Q: The target is a toxin from Polaribacter, possibly just one domain of it: MADYKLSIKAEFDLTVMYEFGISKFGLSQAQNYFISMHETFKVLSKNNDLGRDASEYINELKRFTYKSHTIFYLIRTEGILIIRVLSQRMDYEFNLTLD

The starting design is a nanobody, numbered sequentially along its chain: QVQLQESGGGLVQAGGSLRLSCAASGSTSGIRIMGWYRQAPGKLRELVAAINSRGGTRYADSVKGRFTISRDNAKNTVYLQMNSLKAEDTAVYYCNAASWRGPSISTYWGQGTQVTVSS

The predicted pose of the binder on its target:
Amino acid sequence: MADYKLSIKAEFDLTVMYEFGISKFGLSQAQNYFISMHETFKVLSKNNDLGRDASEYINELKRFTYKSHTIFYLIRTEGILIIRVLSQRMDYEFNLTLD
Amino acid sequence: QVQLQESGGGLVQAGGSLRLSCAASGSTSGIRIMGWYRQAPGKLRELVAAINSRGGTRYADSVKGRFTISRDNAKNTVYLQMNSLKAEDTAVYYCNAASWRGPSISTYWGQGTQVTVSS
Repeated sequence: MADYKLSIKAEFDLTVMYEFGISKFGLSQAQNYFISMHETFKVLSKNNDLGRDASEYINELKRFTYKSHTIFYLIRTEGILIIRVLSQRMDYEFNLTLD
Repeated sequence: QVQLQESGGGLVQAGGSLRLSCAASGSTSGIRIMGWYRQAPGKLRELVAAINSRGGTRYADSVKGRFTISRDNAKNTVYLQMNSLKAEDTAVYYCNAASWRGPSISTYWGQGTQVTVSS
């Protein structure tokens, strides 16, 4: 069954996203957004072609925009690997090329 | 439920060092990330450093090279070694833990510990 996994950096991205959401919109909205982000990951794991090419940043990288965030992922044998979840206001090249 | 207890804050001269500790107790098995945020008067709370269960770390740009986060998995405790402290590091430091299983997330905060860096 196709599924998704989170990179180390993506786990941090989701936690920062969640806490920022609480501070700006409150707990309920932050929880709903966290849930919907994971549902979006599931959709992408089953429909890998929904993302657009982002190989200008990392070879074979895909991107998919969900509301105020862009999901960056790689296709794997058993689904997808979520590389980053970045706010649309972020510098993608800088954040995707950090070691 | 998870409870977080910070310790190690205080007053220190610029250029000095402090080590913060945060011990987690309660239902700790689901914790994926622990770390430190800080809040100075009139500013938003900001991430300082975090460490995940796989040993990956993340630091704010303003503290890279000066602060080191580490963990003791046996004690469910994270430490923040703060070196070369500056006046701008003055803030209340809050321990944070994030626990989730799939789409269900809970986060927990300590009460905060004051760090004051005098010139």

How does it sit on the target?

A: The structures and all effects on binding here come from computation, not measurement. The nanobody lies against a mostly helical surface. Its CDR1 and CDR2 gather around the target's E11 and F12: R32 and R54 form salt bridges with E11, N52 hydrogen-bonds to it, and I33, A50, N52 and R58 lie against F12. R58 also pairs with the target's D13.

In CDR3, W100, P103 and I105 cover a largely nonpolar patch made of the target's Y18, F34, I35 and H38. The binder's N96 and T107 hydrogen-bond to the target's E19, which framework residue W109 also touches.

Q: What does G102L in CDR3 do?

A: Predicted affinity is about unchanged. The glycine only grazes the target's F34 and H38, whereas leucine rests on H38. The binder's W100 gains contact with L6 and L14, but its R54 loses I8. The added packing brings no net benefit, so the starting sequence remains the working design.

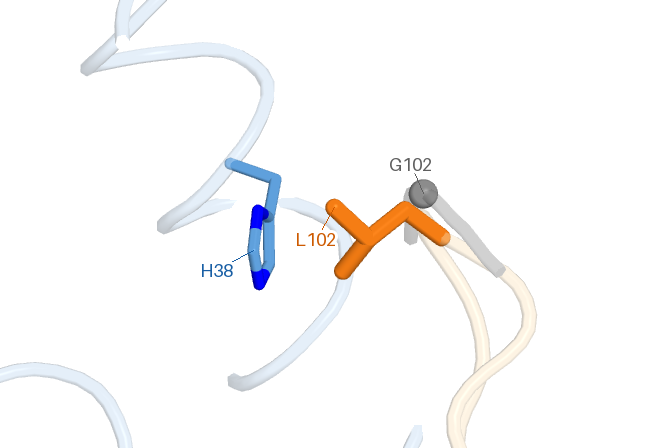
G102L beside the target's H38, with the old side chain in gray, the new one in orange and target residues in blue. Only one of the repeated predictions is pictured each time, with dashes for its possible hydrogen bonds; the text follows the consensus of the predictions, so the two can differ.

Q: And I33L in CDR1?

A: That is a predicted loss. Isoleucine sits against the target's E11 and F12, and the leucine variant has no reliable placement. The two side chains are the same size but branch at different carbons, so shape probably matters here.

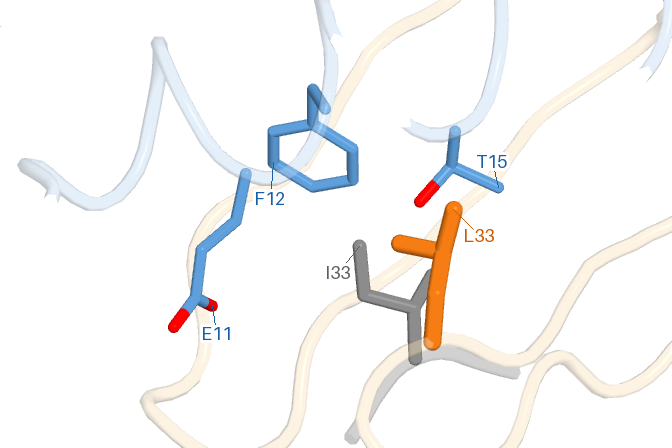
I33L with the target's E11, F12 and T15.

Q: What about I51V in CDR2?

A: Predicted affinity holds steady. Both side chains merely brush the target's F12, so the missing carbon probably matters little. The hydrogen bond from the binder's N96 to E19 also drops out, at no evident cost. I51 stays.

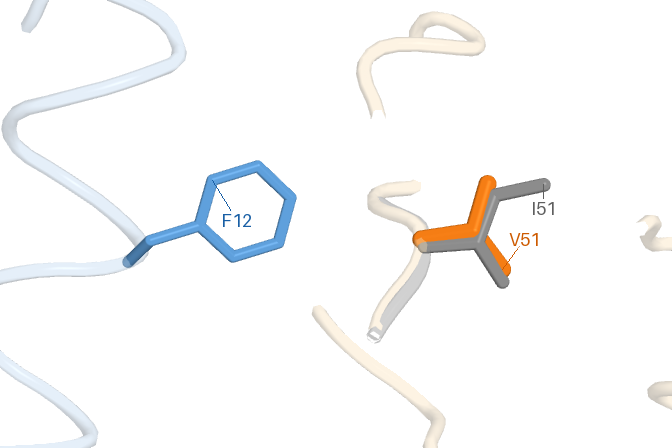
I51V near the target's F12.

Q: How does I105M in CDR3 fare?

A: It is a poorer predicted binder. Isoleucine lies against the aromatic rings of the target's Y18 and F34, while the methionine variant cannot be placed with confidence. Methionine is also hydrophobic, but its flexible, unbranched chain may fit those rings less well.

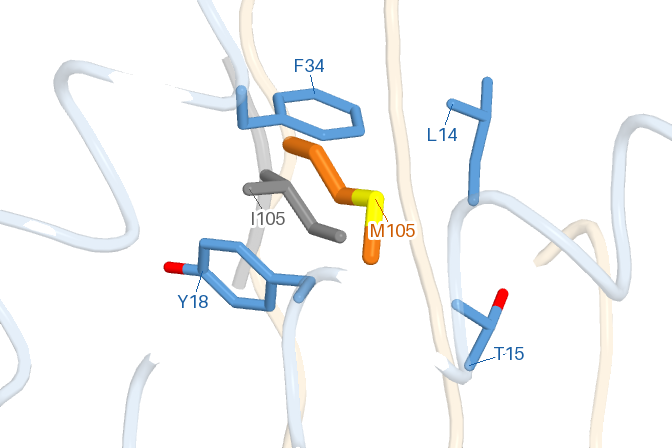
I105M with the target's L14, T15, Y18 and F34.

Q: What happens with W100R, also in CDR3?

A: Predicted affinity falls. Tryptophan spreads its rings against the target's E11 and F34, and with arginine the binding position is uncertain. A positive charge might seem to suit E11, but the broad aromatic surface appears more valuable.

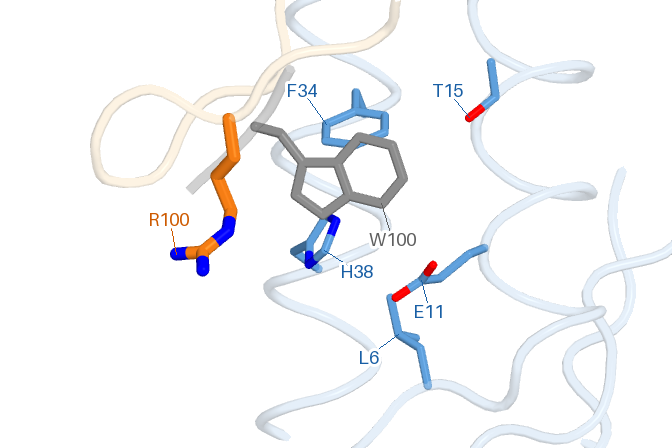
W100R laid onto the earlier design's pose, with the target's L6, E11, T15, F34 and H38.

Q: And T57M in CDR2?

A: There is no clear predicted change. Threonine and methionine both hardly reach the target's F12. Elsewhere, the binder's R54 loses contact with I8, and its N96 loses the bond to E19. The mutation is not kept.

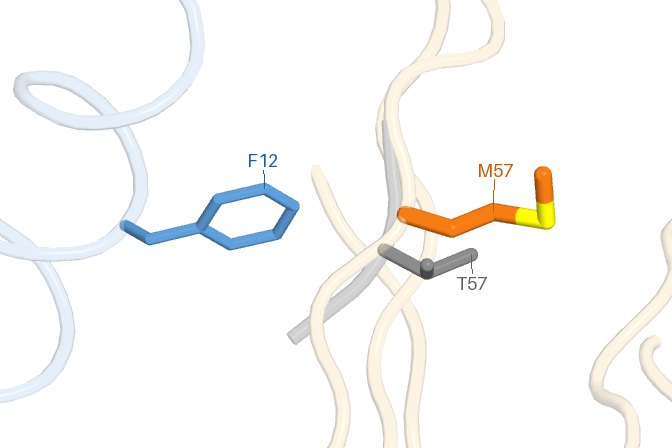
T57M near the target's F12.

Q: What does I105V do?

A: It is predicted to destabilize the complex. No dependable model replaces isoleucine's packing against the target's Y18 and F34. Valine keeps the branching but is a carbon shorter. Taken with methionine, this suggests that the site needs both isoleucine's reach and its shape.

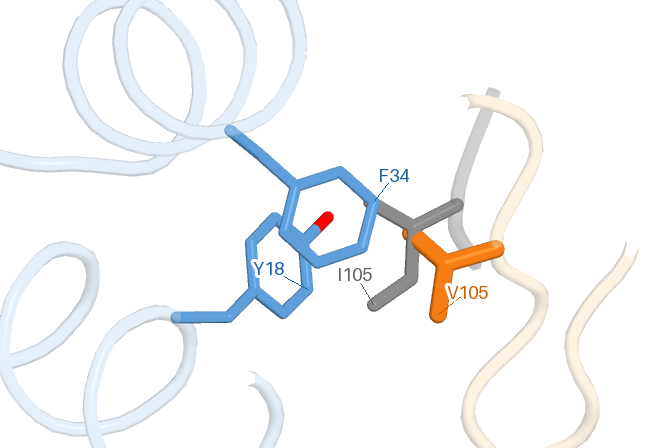
I105V with the target's Y18 and F34.

Q: What about N52T in CDR2?

A: Predicted affinity stays level. Threonine keeps asparagine's contact with the target's F12 but gives up the hydrogen bond to E11, which therefore seems dispensable. The binder's N96 and W109 also lose their contacts with E19. The working design is unchanged.

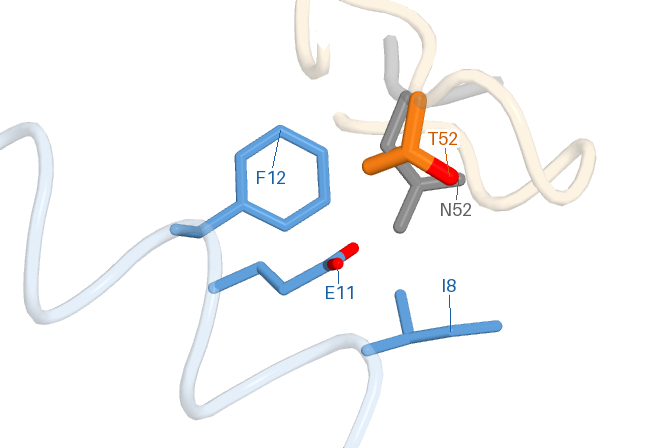
N52T with the target's I8, E11 and F12.

Q: And T57H?

A: It is neither a predicted gain nor a loss. Histidine, like threonine, only skims the target's F12. Position 57 seems too peripheral for these replacements to matter, and threonine stays.

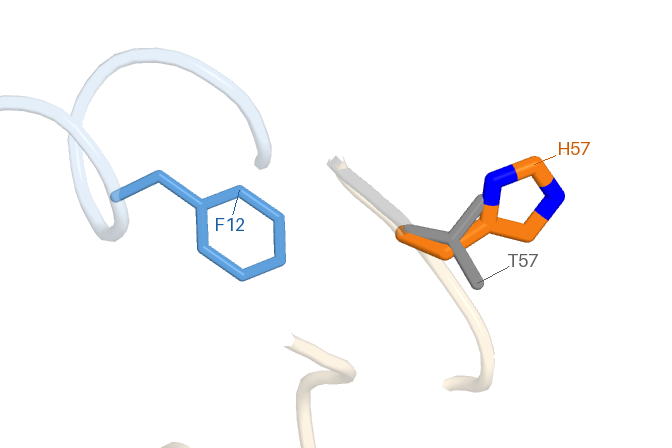
T57H near the target's F12.

Q: How does N96A in CDR3 turn out?

A: Predicted affinity decreases. Alanine cannot make asparagine's hydrogen bond to the target's E19, and the variant has no trustworthy placement. That bond vanished harmlessly in earlier steps, however, so its loss is an incomplete explanation. Asparagine may also support the loop's shape.

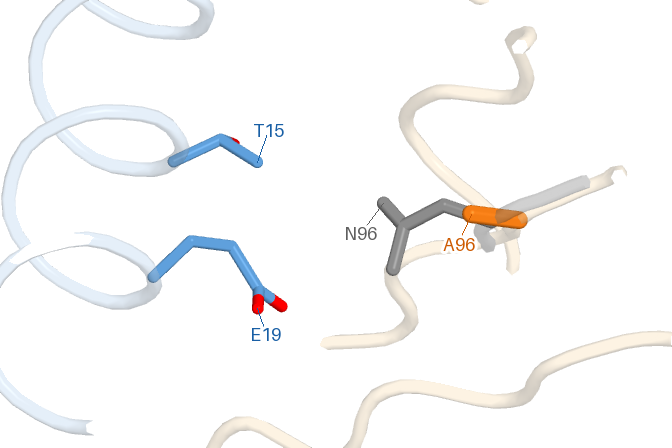
N96A with the target's T15 and E19.

Q: What about T107R, in the same loop?

A: The result is a poorer predicted binder. Threonine nestles against the target's Y18 and E19 and hydrogen-bonds to E19, whereas the arginine variant's position is unresolved. Arginine offers the complementary charge but is probably too long for a spot that a small hydroxyl-bearing residue fills.

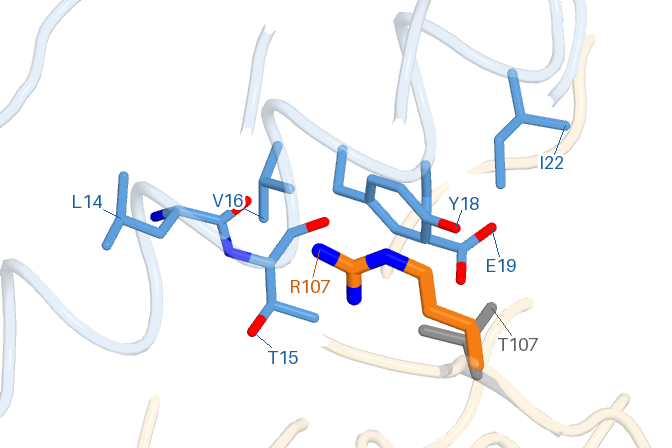
T107R laid onto the earlier design's pose, with the target's L14, T15, V16, Y18, E19 and I22.

Q: What does R32L in CDR1 do?

A: It brings a predicted loss. Arginine's salt bridge with the target's E11 is no longer possible, and no convincing arrangement emerges. Either the missing charge or a nonpolar group beside the glutamate could be responsible, and this step cannot separate them.

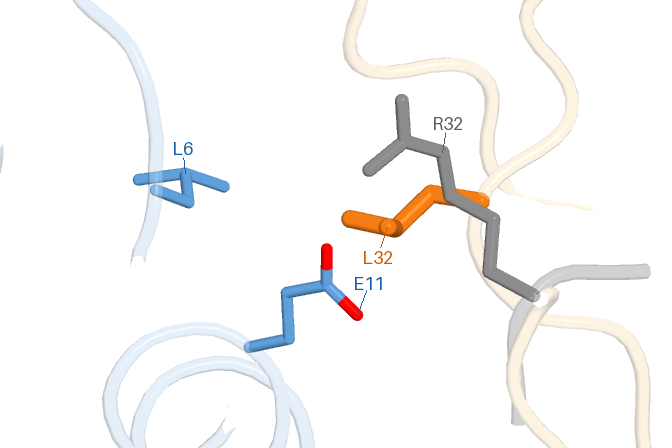
R32L with the target's L6 and E11.

Q: And N52G?

A: Predicted affinity rises, and this variant becomes the working design. Asparagine bonds to the target's E11 and presses on F12, while glycine scarcely touches F12, so new contacts do not explain the gain. Since threonine made no difference, removing the side chain altogether may relieve crowding or let CDR2 bend more comfortably.

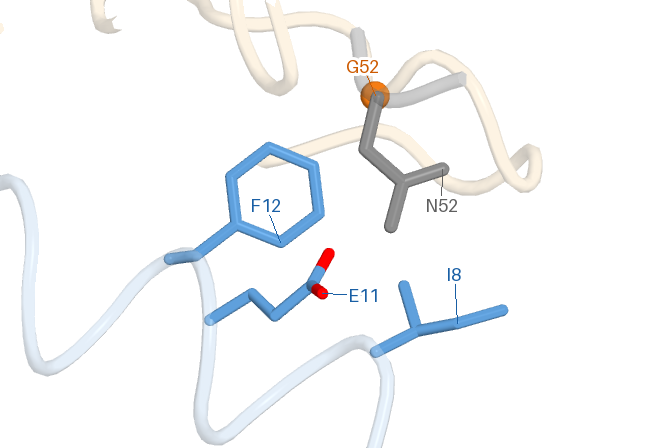
N52G with the target's I8, E11 and F12.

Q: With G52 in place, what does W100R do?

A: Predicted affinity falls sharply. Tryptophan's packing against the target's E11 and F34 again gives way to an uncertain model. The change in CDR2 does not appear to make the aromatic side chain expendable.

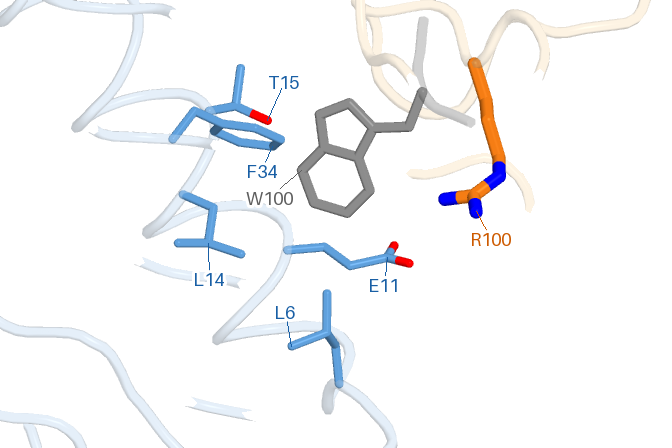
W100R laid onto the earlier design's pose, with the target's L6, E11, L14, T15 and F34.

Q: What about R32N?

A: Predicted affinity is much the same, and R32 stays. The salt bridge with the target's E11 disappears, asparagine makes no lasting contact, and the binder's R58 loses a hydrogen bond to the backbone of K9. The bridge thus seems optional here. Leucine's trouble may have been its nonpolar character, although that mutation was made before N52G.

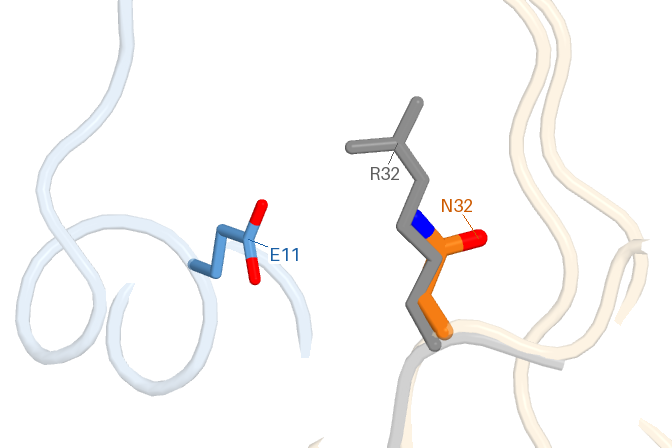
R32N near the target's E11.

Q: How does I33V fare?

A: It is a better predicted binder and joins N52G in the working design. Isoleucine contacts the target's E11 and F12, while valine settles against F12 and T15. Both branch right next to the backbone, unlike leucine, which suggests a snug site that prefers this branching with less bulk.

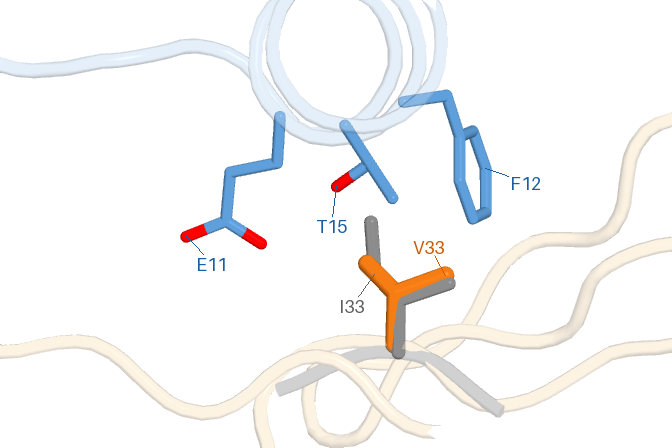
I33V with the target's E11, F12 and T15.

Q: And W100R alongside G52 and V33?

A: That is a large predicted loss. Without tryptophan against the target's E11 and F34, the complex cannot be modelled confidently. The same direction in every background suggests that arginine cannot stand in for the ring system.

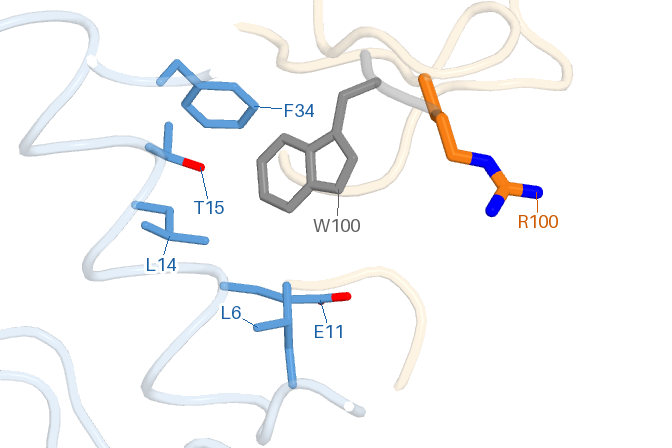
W100R laid onto the earlier design's pose, with the target's L6, E11, L14, T15 and F34.

Q: What does P103V in CDR3 do?

A: Predicted affinity hardly moves. Valine covers the target's I35 and H38 just as proline does, so a small nonpolar side chain seems sufficient without proline's rigid ring. P103 is retained.

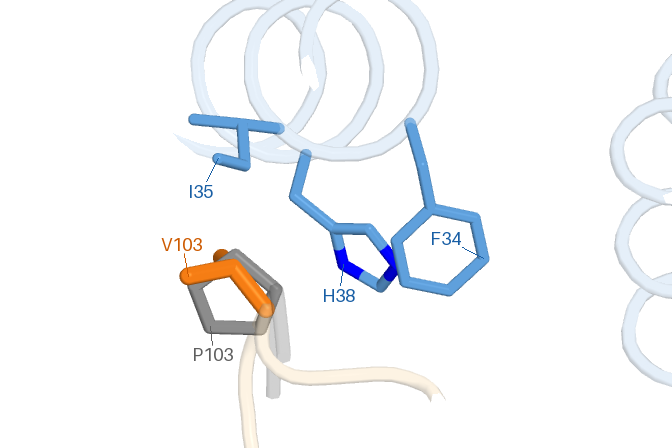
P103V with the target's F34, I35 and H38.

Q: And its neighbor, with S104M?

A: The mutation is predicted to stabilize the complex and is carried forward. Neither serine nor methionine keeps a steady contact with the target, and the binder's Y37 loses a contact with E19. The contacts do not account for this gain, though an effect on the shape of CDR3 is possible.

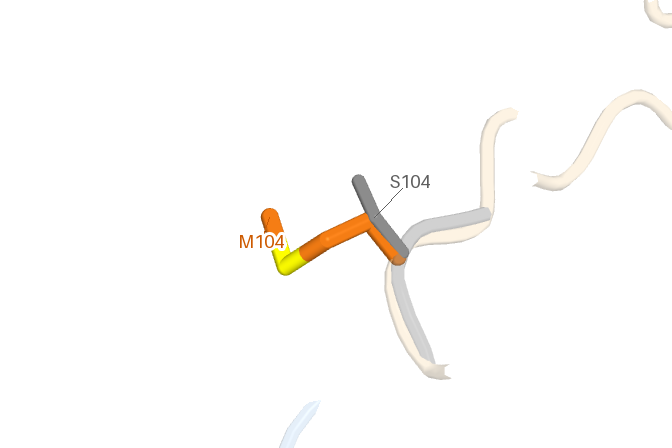
S104M, with no target residue close enough to be drawn.

Q: Which design comes out best overall?

A: The one carrying I33V+N52G+S104M: QVQLQESGGGLVQAGGSLRLSCAASGSTSGIRVMGWYRQAPGKLRELVAAIGSRGGTRYADSVKGRFTISRDNAKNTVYLQMNSLKAEDTAVYYCNAASWRGPMISTYWGQGTQVTVSS

It is a far better predicted binder than the start, although confidence in its modelled interface is only moderate. In that model, V33 touches the target's E11 as well as F12 and T15, and the binder's A98 also rests on T15.

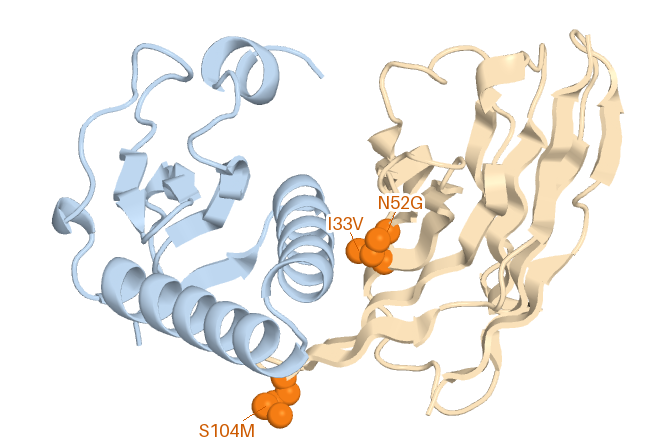
The whole final complex, with the target in pale blue, the binder in pale orange and the side chains that differ from the start as orange spheres.

Q: What does this target want from a binder?

A: The predictions favor well-fitted hydrophobic side chains on the target's F34 and Y18: tryptophan at binder position 100 against F34, and isoleucine at 105 against both. Proline or valine at 103 covers I35 and H38. Around the target's F12 they favor small residues, with valine at 33 and glycine at 52. Methionine at 104 is favored for reasons that remain unclear.

At the target's E19, the predictions favor keeping the compact hydrogen-bonding residues N96 and T107. The binder's R54 and R58 pair with E11 and D13 in both the starting and final models, but their importance is untested. Position 32 accepts arginine or asparagine.

The predictions argue against leucine at 32 or 33, alanine at 96, and methionine or valine at 105. They also disfavor arginine at 100 or 107, even with a target glutamate close by: at those positions, fit appears to count for more than complementary charge.